Designing a minibinder for acyl-coenzyme A thioesterase 13

The target is acyl-coenzyme A thioesterase 13 from the grass family, Poaceae.

Target sequence: MAKLEGVNKDVAEAMEKWHDERIRLYDAFTVAGLCVEVIEPGRTLCSFTVPPRLTNANKRMYGGAVASLVDLVGSAVFFAGGSPTTGVSLDITISYLDAACANEEIEIEARVLGIGDKTGCVTVEVRRKGTGQVLAHGRHTKYLAAVSSKL

Starting binder sequence: GVQVLSSIRREEPGRKILTFRLSDGSILELSATEHDDYIIYRRTVRKGDEVASSEMEEPKDIGMNDVVDLPFLRNYLALQ

The predicted pose of the binder on its target:
């Protein structure tokens, strides 16, 4: 009874929040269209067709948009891995090797690098899907303590 | 907390489905079904004989469509 009510409430709450985020939040708007291909322990693989809204005048994807994908897909390793919190980023370092063009399909693959007492680190690789060419490589370190406060 | 143990992605004409097996024994299914003017997003959790589901209808032309949405998964797992 309580368990059934809890699951129903949680699905509805997550859906409502998801809808609100898609309309109101920059990050959700930026990464809209991101598709999960695989989630398994320690690994998240996503695909993304670069929308023109995320490209510059030369139709090349903005570095900031790549960073948003690295952040989200990297974070998924933690929140899909049972972390009690999404945590806060301590470091996101990205090396940009090339840029995808509008309407190209890319892959974003995050893998756990290490888990400490209150920290975790993942690597994130961004590749052109058709060729496997690496476009960017990142490292994302998070603080994962259960108490995440605005204080 | 609850982990995603595995995922299976399936596509059918006009329909995309991603199914997660979770460490608490539940199955989370995320689907997007395309209609002429709308996409219907359904999120379903099944654990044993218990089933919970939520649906949302969005116009196709908003340009923010996704079969599986990592933010939804994040939001759901955060409540577990």
């Amino acid at each position: 009874m309580a368990k059934l009510e809890g699951v129903n409430k949680d699905v509805a709450e997550a859906m409502e929040k998801w809808h609100d985020e898609r309309i109101r939040l920059y990050d959700a708007f930026t990464v809209a269209g991101l598709c999960v291909e695989v989630i398994e322990p320690g690994r998240t693989l996503c695909s993304f067709t670069v929308p023109p809204r995320l490209t510059n005048a030369n139709k090349r994807m903005y570095g900031g948009a790549v960073a948003s994908l690295v952040d989200l897909v990297g974070s998924a390793v933690f929140f899909a891995g049972g972390s009690p919190t999404t945590g806060v980023s301590l470091d996101i370092t990205i090396s940009y090797l090339d840029a995808a063009c509008a309407n190209e399909e890319i892959e974003i693959e995050a893998r756990v690098l290490g888990i400490g007492d209150k920290t975790g680190c993942v690597t994130v690789e961004v590749r052109r899907k058709g060729t496997g060419q690496v476009l960017a490589h990142g490292r994302h370190t998070k603080y994962l303590a259960a108490v995440s406060s605005k204080l | 907390g609850v982990q995603v143990l595995s995922s299976i992605r399936r596509e059918e004409p006009g329909r995309k489905i991603l199914t997660f097996r979770l460490s608490d024994g539940s199955i989370l299914e995320l689907s997007a079904t395309e209609h002429d003017d709308y996409i219907i997003y359904r999120r379903t959790v099944r654990k044993g004989d218990e089933v919970a589901s939520s649906e949302m209808e969005e116009p196709k032309d908003i340009g923010m469509n996704d079969v599986v949405d990592l933010p939804f998964l994040r939001n759901y797992l955060a409540l577990q």

All structures and binding effects described here are predicted by computer, and none is measured.

1. Q: What happens on changing the binder's arginine 43 to methionine and serine 54 to alanine? Both are strand residues touching target Met15, and Ser54 also meets Val11. A: The pair is predicted to be harmless but brings no gain, so the starting design stays. Both new side chains contact target Val11 and Met15, with Met43 also reaching Ala14 and Ala54 reaching Ala12. Binder Asp69 loses target Trp18, which may offset the added nonpolar packing.

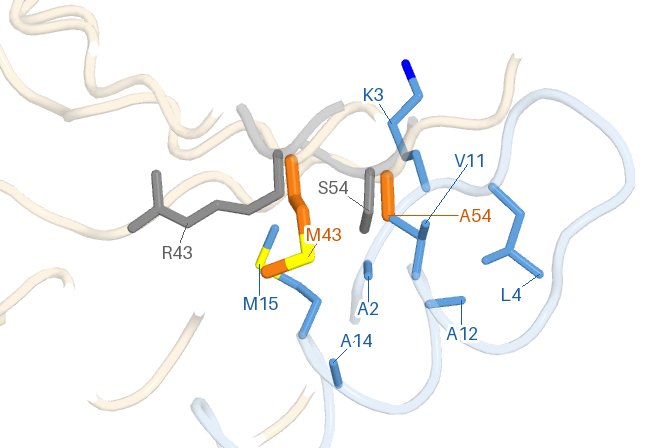
Arginine 43 to methionine and serine 54 to alanine near target Val11, Ala14 and Met15, with old side chains gray, new ones orange and target residues blue. Dashes in these pictures mark polar contacts in a single prediction; some don't hold up in repeat predictions, and the text doesn't count them.

2. Q: What about arginine 9 to glutamate with valine 45 to alanine? On the binder's strands, Arg9 forms a salt bridge with target Glu37, and Val45 rests against target Val7 and Val11. A: Computed binding goes down sharply, and no reliable placement emerges. Glutamate may repel Glu37, while alanine would fill less of the nonpolar contact.

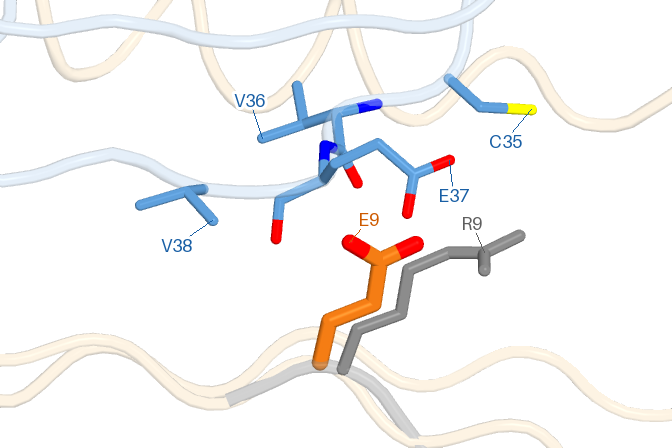
Arginine 9 to glutamate, overlaid on the earlier pose beside target Cys35, Val36 and Glu37.

3. Q: How does glycine 1 to phenylalanine fare with leucine 5 to alanine? The binder's terminal Gly1 makes a backbone hydrogen bond with target Gly82, and strand residue Leu5 grazes target Glu40 and Pro41. A: These mutations are predicted to be very harmful, leaving the binder's position uncertain. A bulky ring might disturb the terminal contact, or trimming Leu5 might loosen the strand.

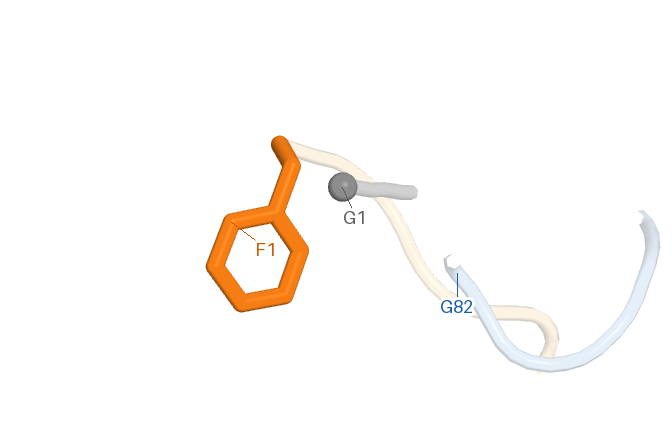
Glycine 1 to phenylalanine, overlaid on the earlier pose near target Gly82.

4. Q: What follows from valine 2 to lysine and valine 4 to tyrosine in the binder's opening loop? Val2 brushes target Phe79, Ala80 and Gly82. Val4 sits against target Ile39 and Ala80, making a backbone hydrogen bond to the latter. A: Computed binding falls steeply, with no convincing complex. This nonpolar patch may suit compact valines better than a charge or a large ring.

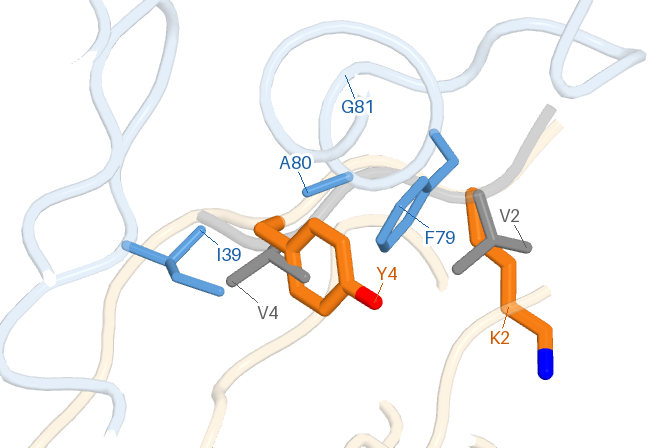
Valine 2 to lysine and valine 4 to tyrosine, overlaid on the earlier pose near target Ile39, Phe79 and Ala80.

5. Q: In the binder's helix, what do phenylalanine 72 to valine and leucine 77 to glutamine do? Phe72 lies against target Ala14, Met15 and Trp18, and Leu77 against target Phe79. A: The prediction is a large loss of binding, without a dependable pose. Both mutations probably weaken hydrophobic packing, one by shrinking a side chain and the other by making it polar.

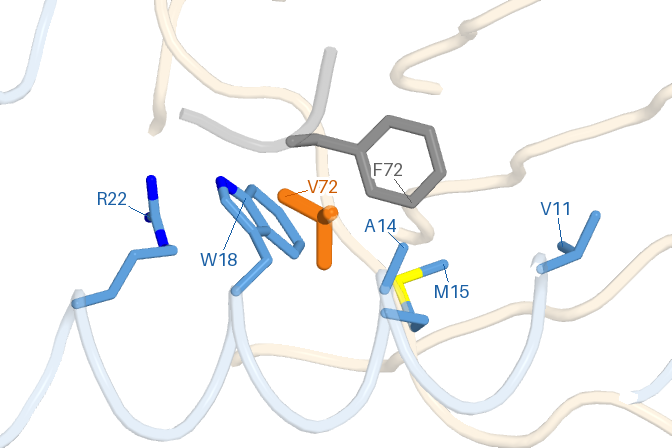
Phenylalanine 72 to valine, overlaid on the earlier pose by target Ala14, Met15 and Trp18.

6. Q: What comes of serine 6 to valine and glutamate 55 to isoleucine? These binder strand residues only skim target Ile39 and Met15, respectively. A: Computed binding goes far down. The binder adopts another pose, with Val6 lightly touching target Thr93 through Tyr96 and Ile55 making no lasting contact. The faint original contacts do not explain this move.

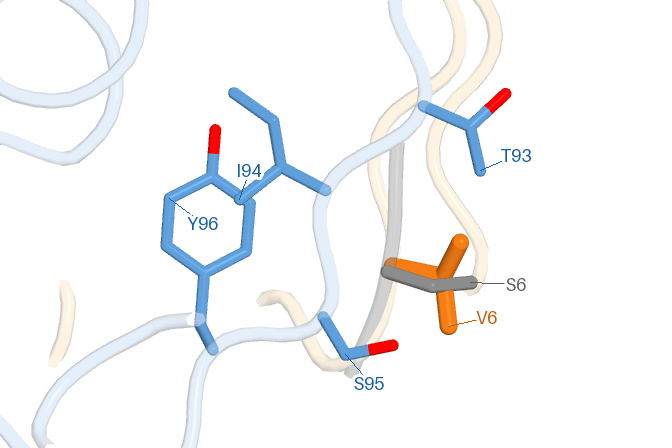
Serine 6 to valine near target Thr93 through Tyr96, with the earlier binder overlaid on the variant.

7. Q: What is the effect of isoleucine 62 to glutamate with proline 71 to tyrosine? The binder's loop residue Ile62 has no consistent target contact, and its helix residue Pro71 touches target Leu72. A: Computed binding goes up, making this the best design so far, and both mutations carry forward. Tyr71 keeps target Leu72, adds Leu25 and Asp27, and hydrogen bonds to Asp27. Glu62 just brushes target Phe29 and Ala32, while binder Asp66 gains a backbone hydrogen bond with target Leu34. Tyrosine's ring and hydroxyl plausibly suit this partly polar surface, though neither mutation is tested alone.

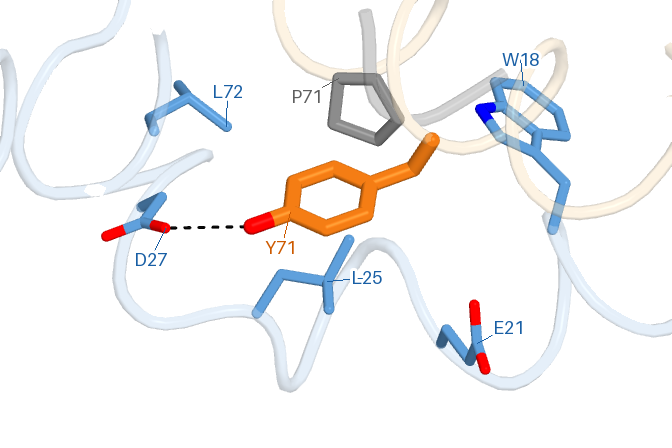
Proline 71 to tyrosine among target Trp18, Leu25, Asp27 and Leu72.

8. Q: How does that design respond to phenylalanine 72 to isoleucine and tyrosine 76 to lysine? In the binder's helix, Phe72 covers target Ala14, Met15 and Trp18, and Tyr76 meets target Asp10 and Val11. A: The variant is predicted to be strongly harmful and has no well-defined pose. Both replacements tried at 72 are smaller and branched, suggesting that the broad ring matters, although each comes with another mutation.

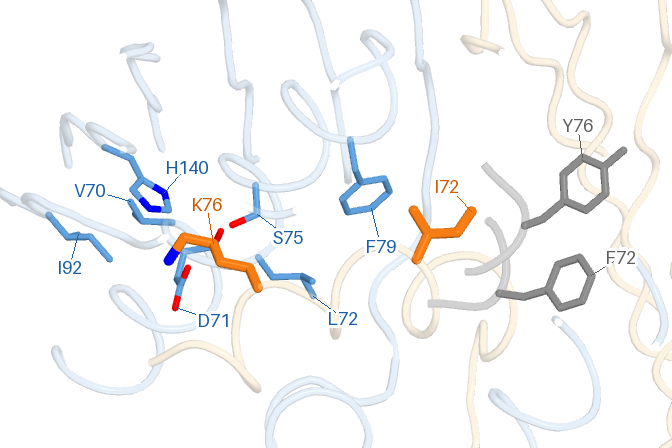
Phenylalanine 72 to isoleucine and tyrosine 76 to lysine, overlaid on the earlier pose, with target Leu72, Phe79 and Ile92.

9. Q: What about tyrosine 41 to phenylalanine with asparagine 75 to glutamate? Binder strand residue Tyr41 touches target Trp18. Its helix residue Asn75 lies against target Ala14 and Lys17 and hydrogen bonds to Glu21. A: Computed binding drops heavily, and the binder cannot be placed with confidence. The longer glutamate might bring its charge too near Glu21, or Tyr41's hydroxyl may matter.

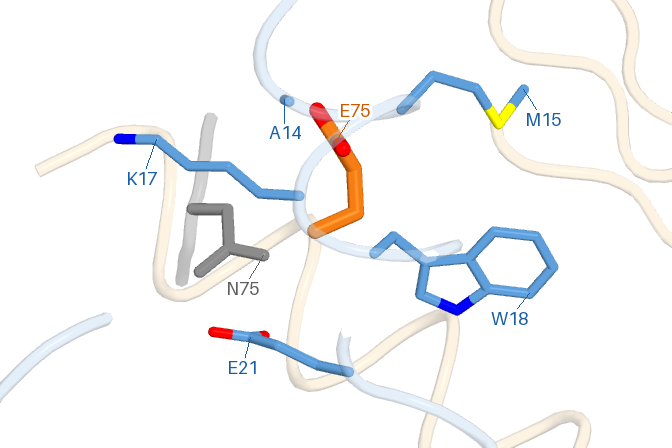
Asparagine 75 to glutamate, overlaid on the earlier pose near target Ala14, Lys17 and Glu21.

10. Q: What happens with arginine 43 to glutamine and alanine 52 to glycine? On the binder's strands, Arg43 contacts target Met15, and Ala52 contacts target Val7 and Asn8. A: A large fall in binding is predicted, and the pose shifts. Gln43 touches target Met15 and Trp18 and hydrogen bonds to Met15's backbone, but Gly52 only grazes target Leu4, and binder Val4 loses target Ala80. Glycine may both remove packing and make the strand too flexible.

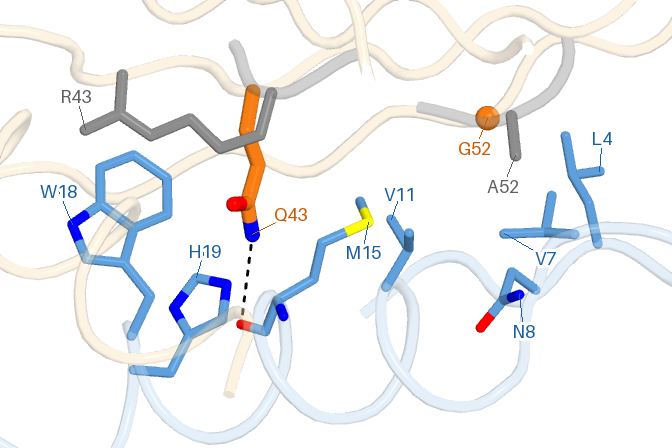
Arginine 43 to glutamine and alanine 52 to glycine near target Val7, Asn8, Met15 and Trp18.

11. Q: How does tyrosine 41 to phenylalanine fare alongside glutamate 62 to isoleucine? Binder Tyr41 rests on target Trp18, and loop residue Glu62 skims target Phe29 and Ala32. A: Computed binding goes down a long way, with no trustworthy placement. Ile62 is tolerated in the starting design and both Phe41 variants do poorly, so suspicion falls on the missing hydroxyl. The contacts do not show why it would matter.

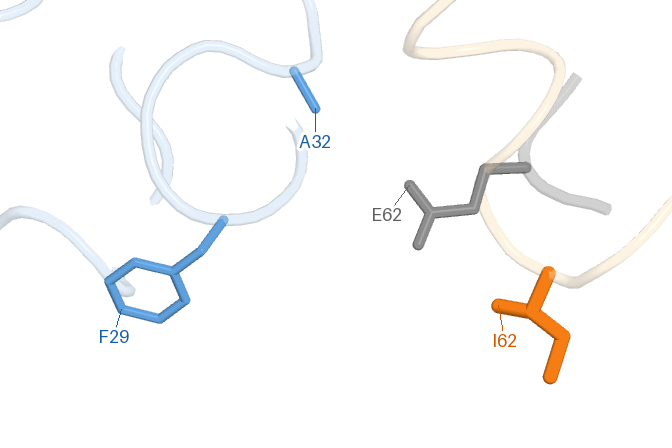
Glutamate 62 to isoleucine near target Phe29 and Ala32.

12. Q: What do arginine 9 to methionine and asparagine 75 to glutamine do? Binder Arg9 now lies against target Cys35, while Asn75 meets target Ala14, Lys17 and Glu21. A: Together they are predicted to be very harmful. The binder shifts, neither new residue holds a target contact, and binder Asp66 loses its backbone bond to target Leu34. Glutamine may be too long here, or losing a positive charge near target Glu37 may be costly.

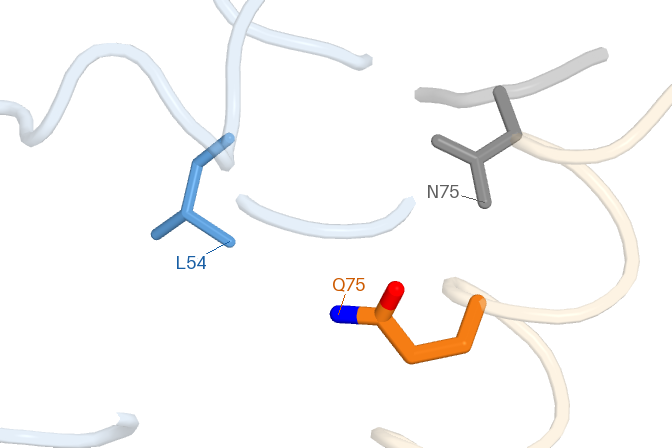
Asparagine 75 to glutamine near target Leu54, with the earlier binder overlaid on the variant.

13. Q: What results from arginine 43 to aspartate and valine 67 to threonine? Binder Arg43 touches target Met15, and helix residue Val67 nestles among target Asp27, Ala28, Val31, Leu34 and Leu72. A: Computed binding declines sharply as the pose moves. Asp43 still touches Met15, but Thr67 has no stable contact, and binder Ser7 loses a backbone bond to target Ile39. A hydroxyl probably suits Val67's largely hydrophobic site poorly, though the aspartate may contribute.

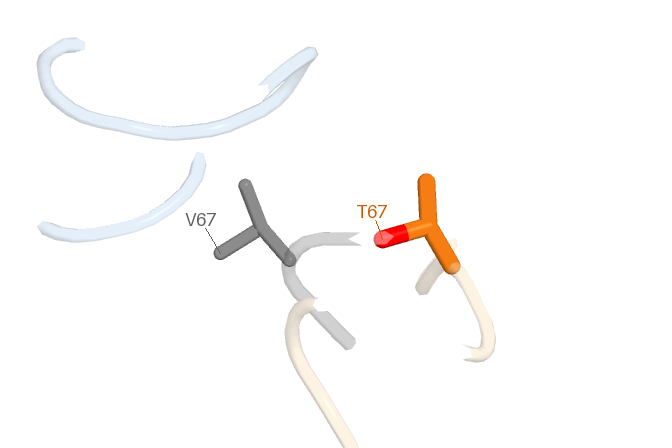
Valine 67 to threonine, with the earlier binder overlaid on the variant and no target residue close enough to draw.

14. Q: What about glycine 1 to arginine with tyrosine 76 to isoleucine? Binder Gly1 hydrogen bonds through its backbone to target Gly82, and helix residue Tyr76 lies against target Asp10 and Val11. A: The predicted effect is a major loss of binding. In a shifted pose, Arg1 contacts target Gly82 and Pro84, Ile76 meets target Phe79 instead, and binder Val45 loses target Val7. Tyrosine may help hold the binder against the target's first helix.

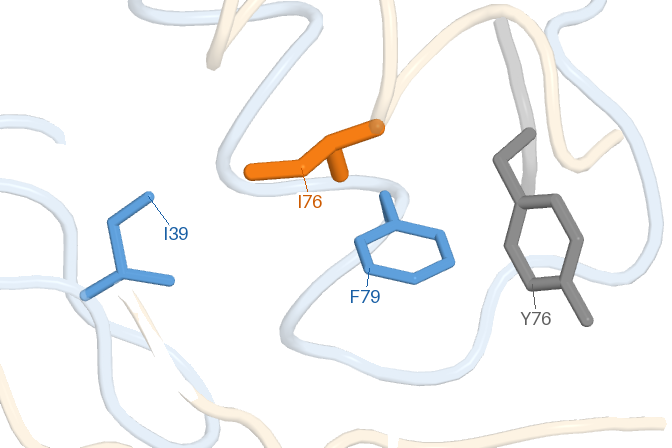
Tyrosine 76 to isoleucine near target Ile39 and Phe79, with the earlier binder overlaid on the variant.

15. Q: How do glutamate 62 to aspartate and asparagine 75 to serine fare? Binder Glu62 lightly touches target Phe29 and Ala32, while Asn75 contacts target Ala14, Lys17 and Glu21. A: Computed binding goes down steeply, and no clear pose remains. Serine may be too small to preserve the packing, though shortening the loop's acidic side chain could also matter.

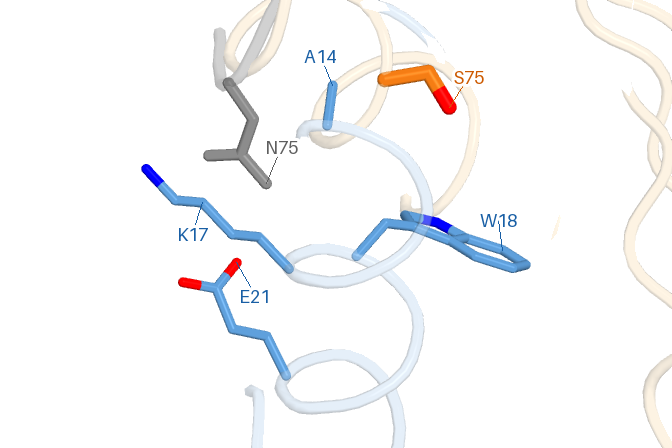
Asparagine 75 to serine, overlaid on the earlier pose near target Ala14, Lys17 and Glu21.

16. Q: What follows from serine 31 to valine and asparagine 75 to aspartate? Binder strand residue Ser31 has no regular target contact, while Asn75 touches target Ala14 and Lys17 and hydrogen bonds to Glu21. A: This pair is predicted to be helpful, and the variant becomes the best design so far. Asp75 keeps Ala14 and Lys17 but gives up the Glu21 bond, and Val31 stays off the interface. Binder Tyr71 and Glu58 gain contacts with target Trp18 as Tyr41 loses its own. Unlike glutamate, glutamine and serine, aspartate matches asparagine's size, and its charge may suit Lys17. Valine may instead steady the strand, so the credit cannot be divided.

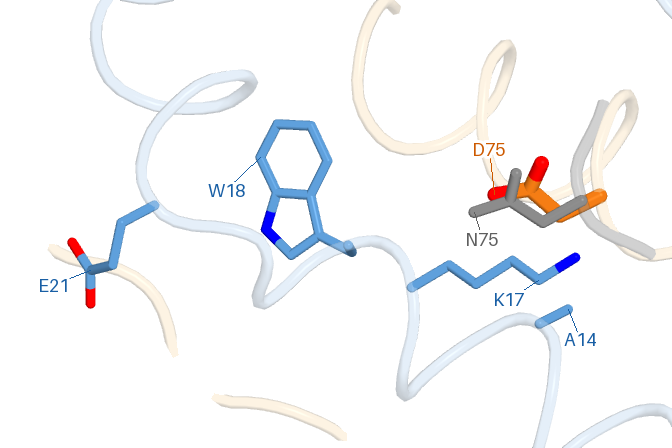
Asparagine 75 to aspartate beside target Ala14, Lys17, Trp18 and Glu21.

The best design overall carries Val31, Glu62, Tyr71 and Asp75. It has a confidently modelled interface and is predicted to bind far better than the starting design.

Final binder sequence: GVQVLSSIRREEPGRKILTFRLSDGSILELVATEHDDYIIYRRTVRKGDEVASSEMEEPKDEGMNDVVDLYFLRDYLALQ

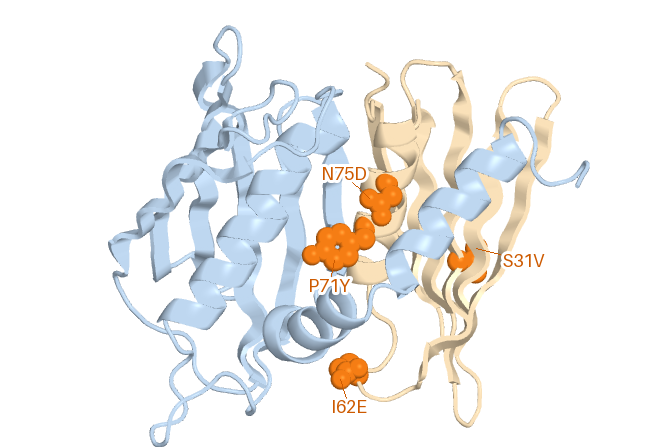
The final complex, with the target pale blue, the binder pale orange and the mutated side chains as orange spheres.

The predictions favor a binder that covers the target's first helix with nonpolar groups: Val45 and Ala52 against target Val7 and Val11, Phe72 against Ala14 and Met15, and Met56 and Val68 against Trp18. Beside that helix, they favor compact hydrophobic residues, with binder Val67 on target Val31 and Leu34, Leu70 on Leu72 and Phe79, and Val4 on Ile39 and Ala80. Backbone hydrogen bonds from binder Val4, Ser7 and Asp66 to target Ala80, Ile39 and Leu34 help position the binder.

The favored design also has tyrosine at binder position 71, reaching target Trp18 and Asp27, and a short acidic side chain at 75, beside target Lys17. It retains the binder's Arg9, Tyr41 and Tyr76. Because the mutations come in pairs, individual preferences remain inferences, but the predictions argue against smaller residues at binder positions 45, 52 and 72, a polar one at 67, bulk at 1 or 4, and a change of length at 75.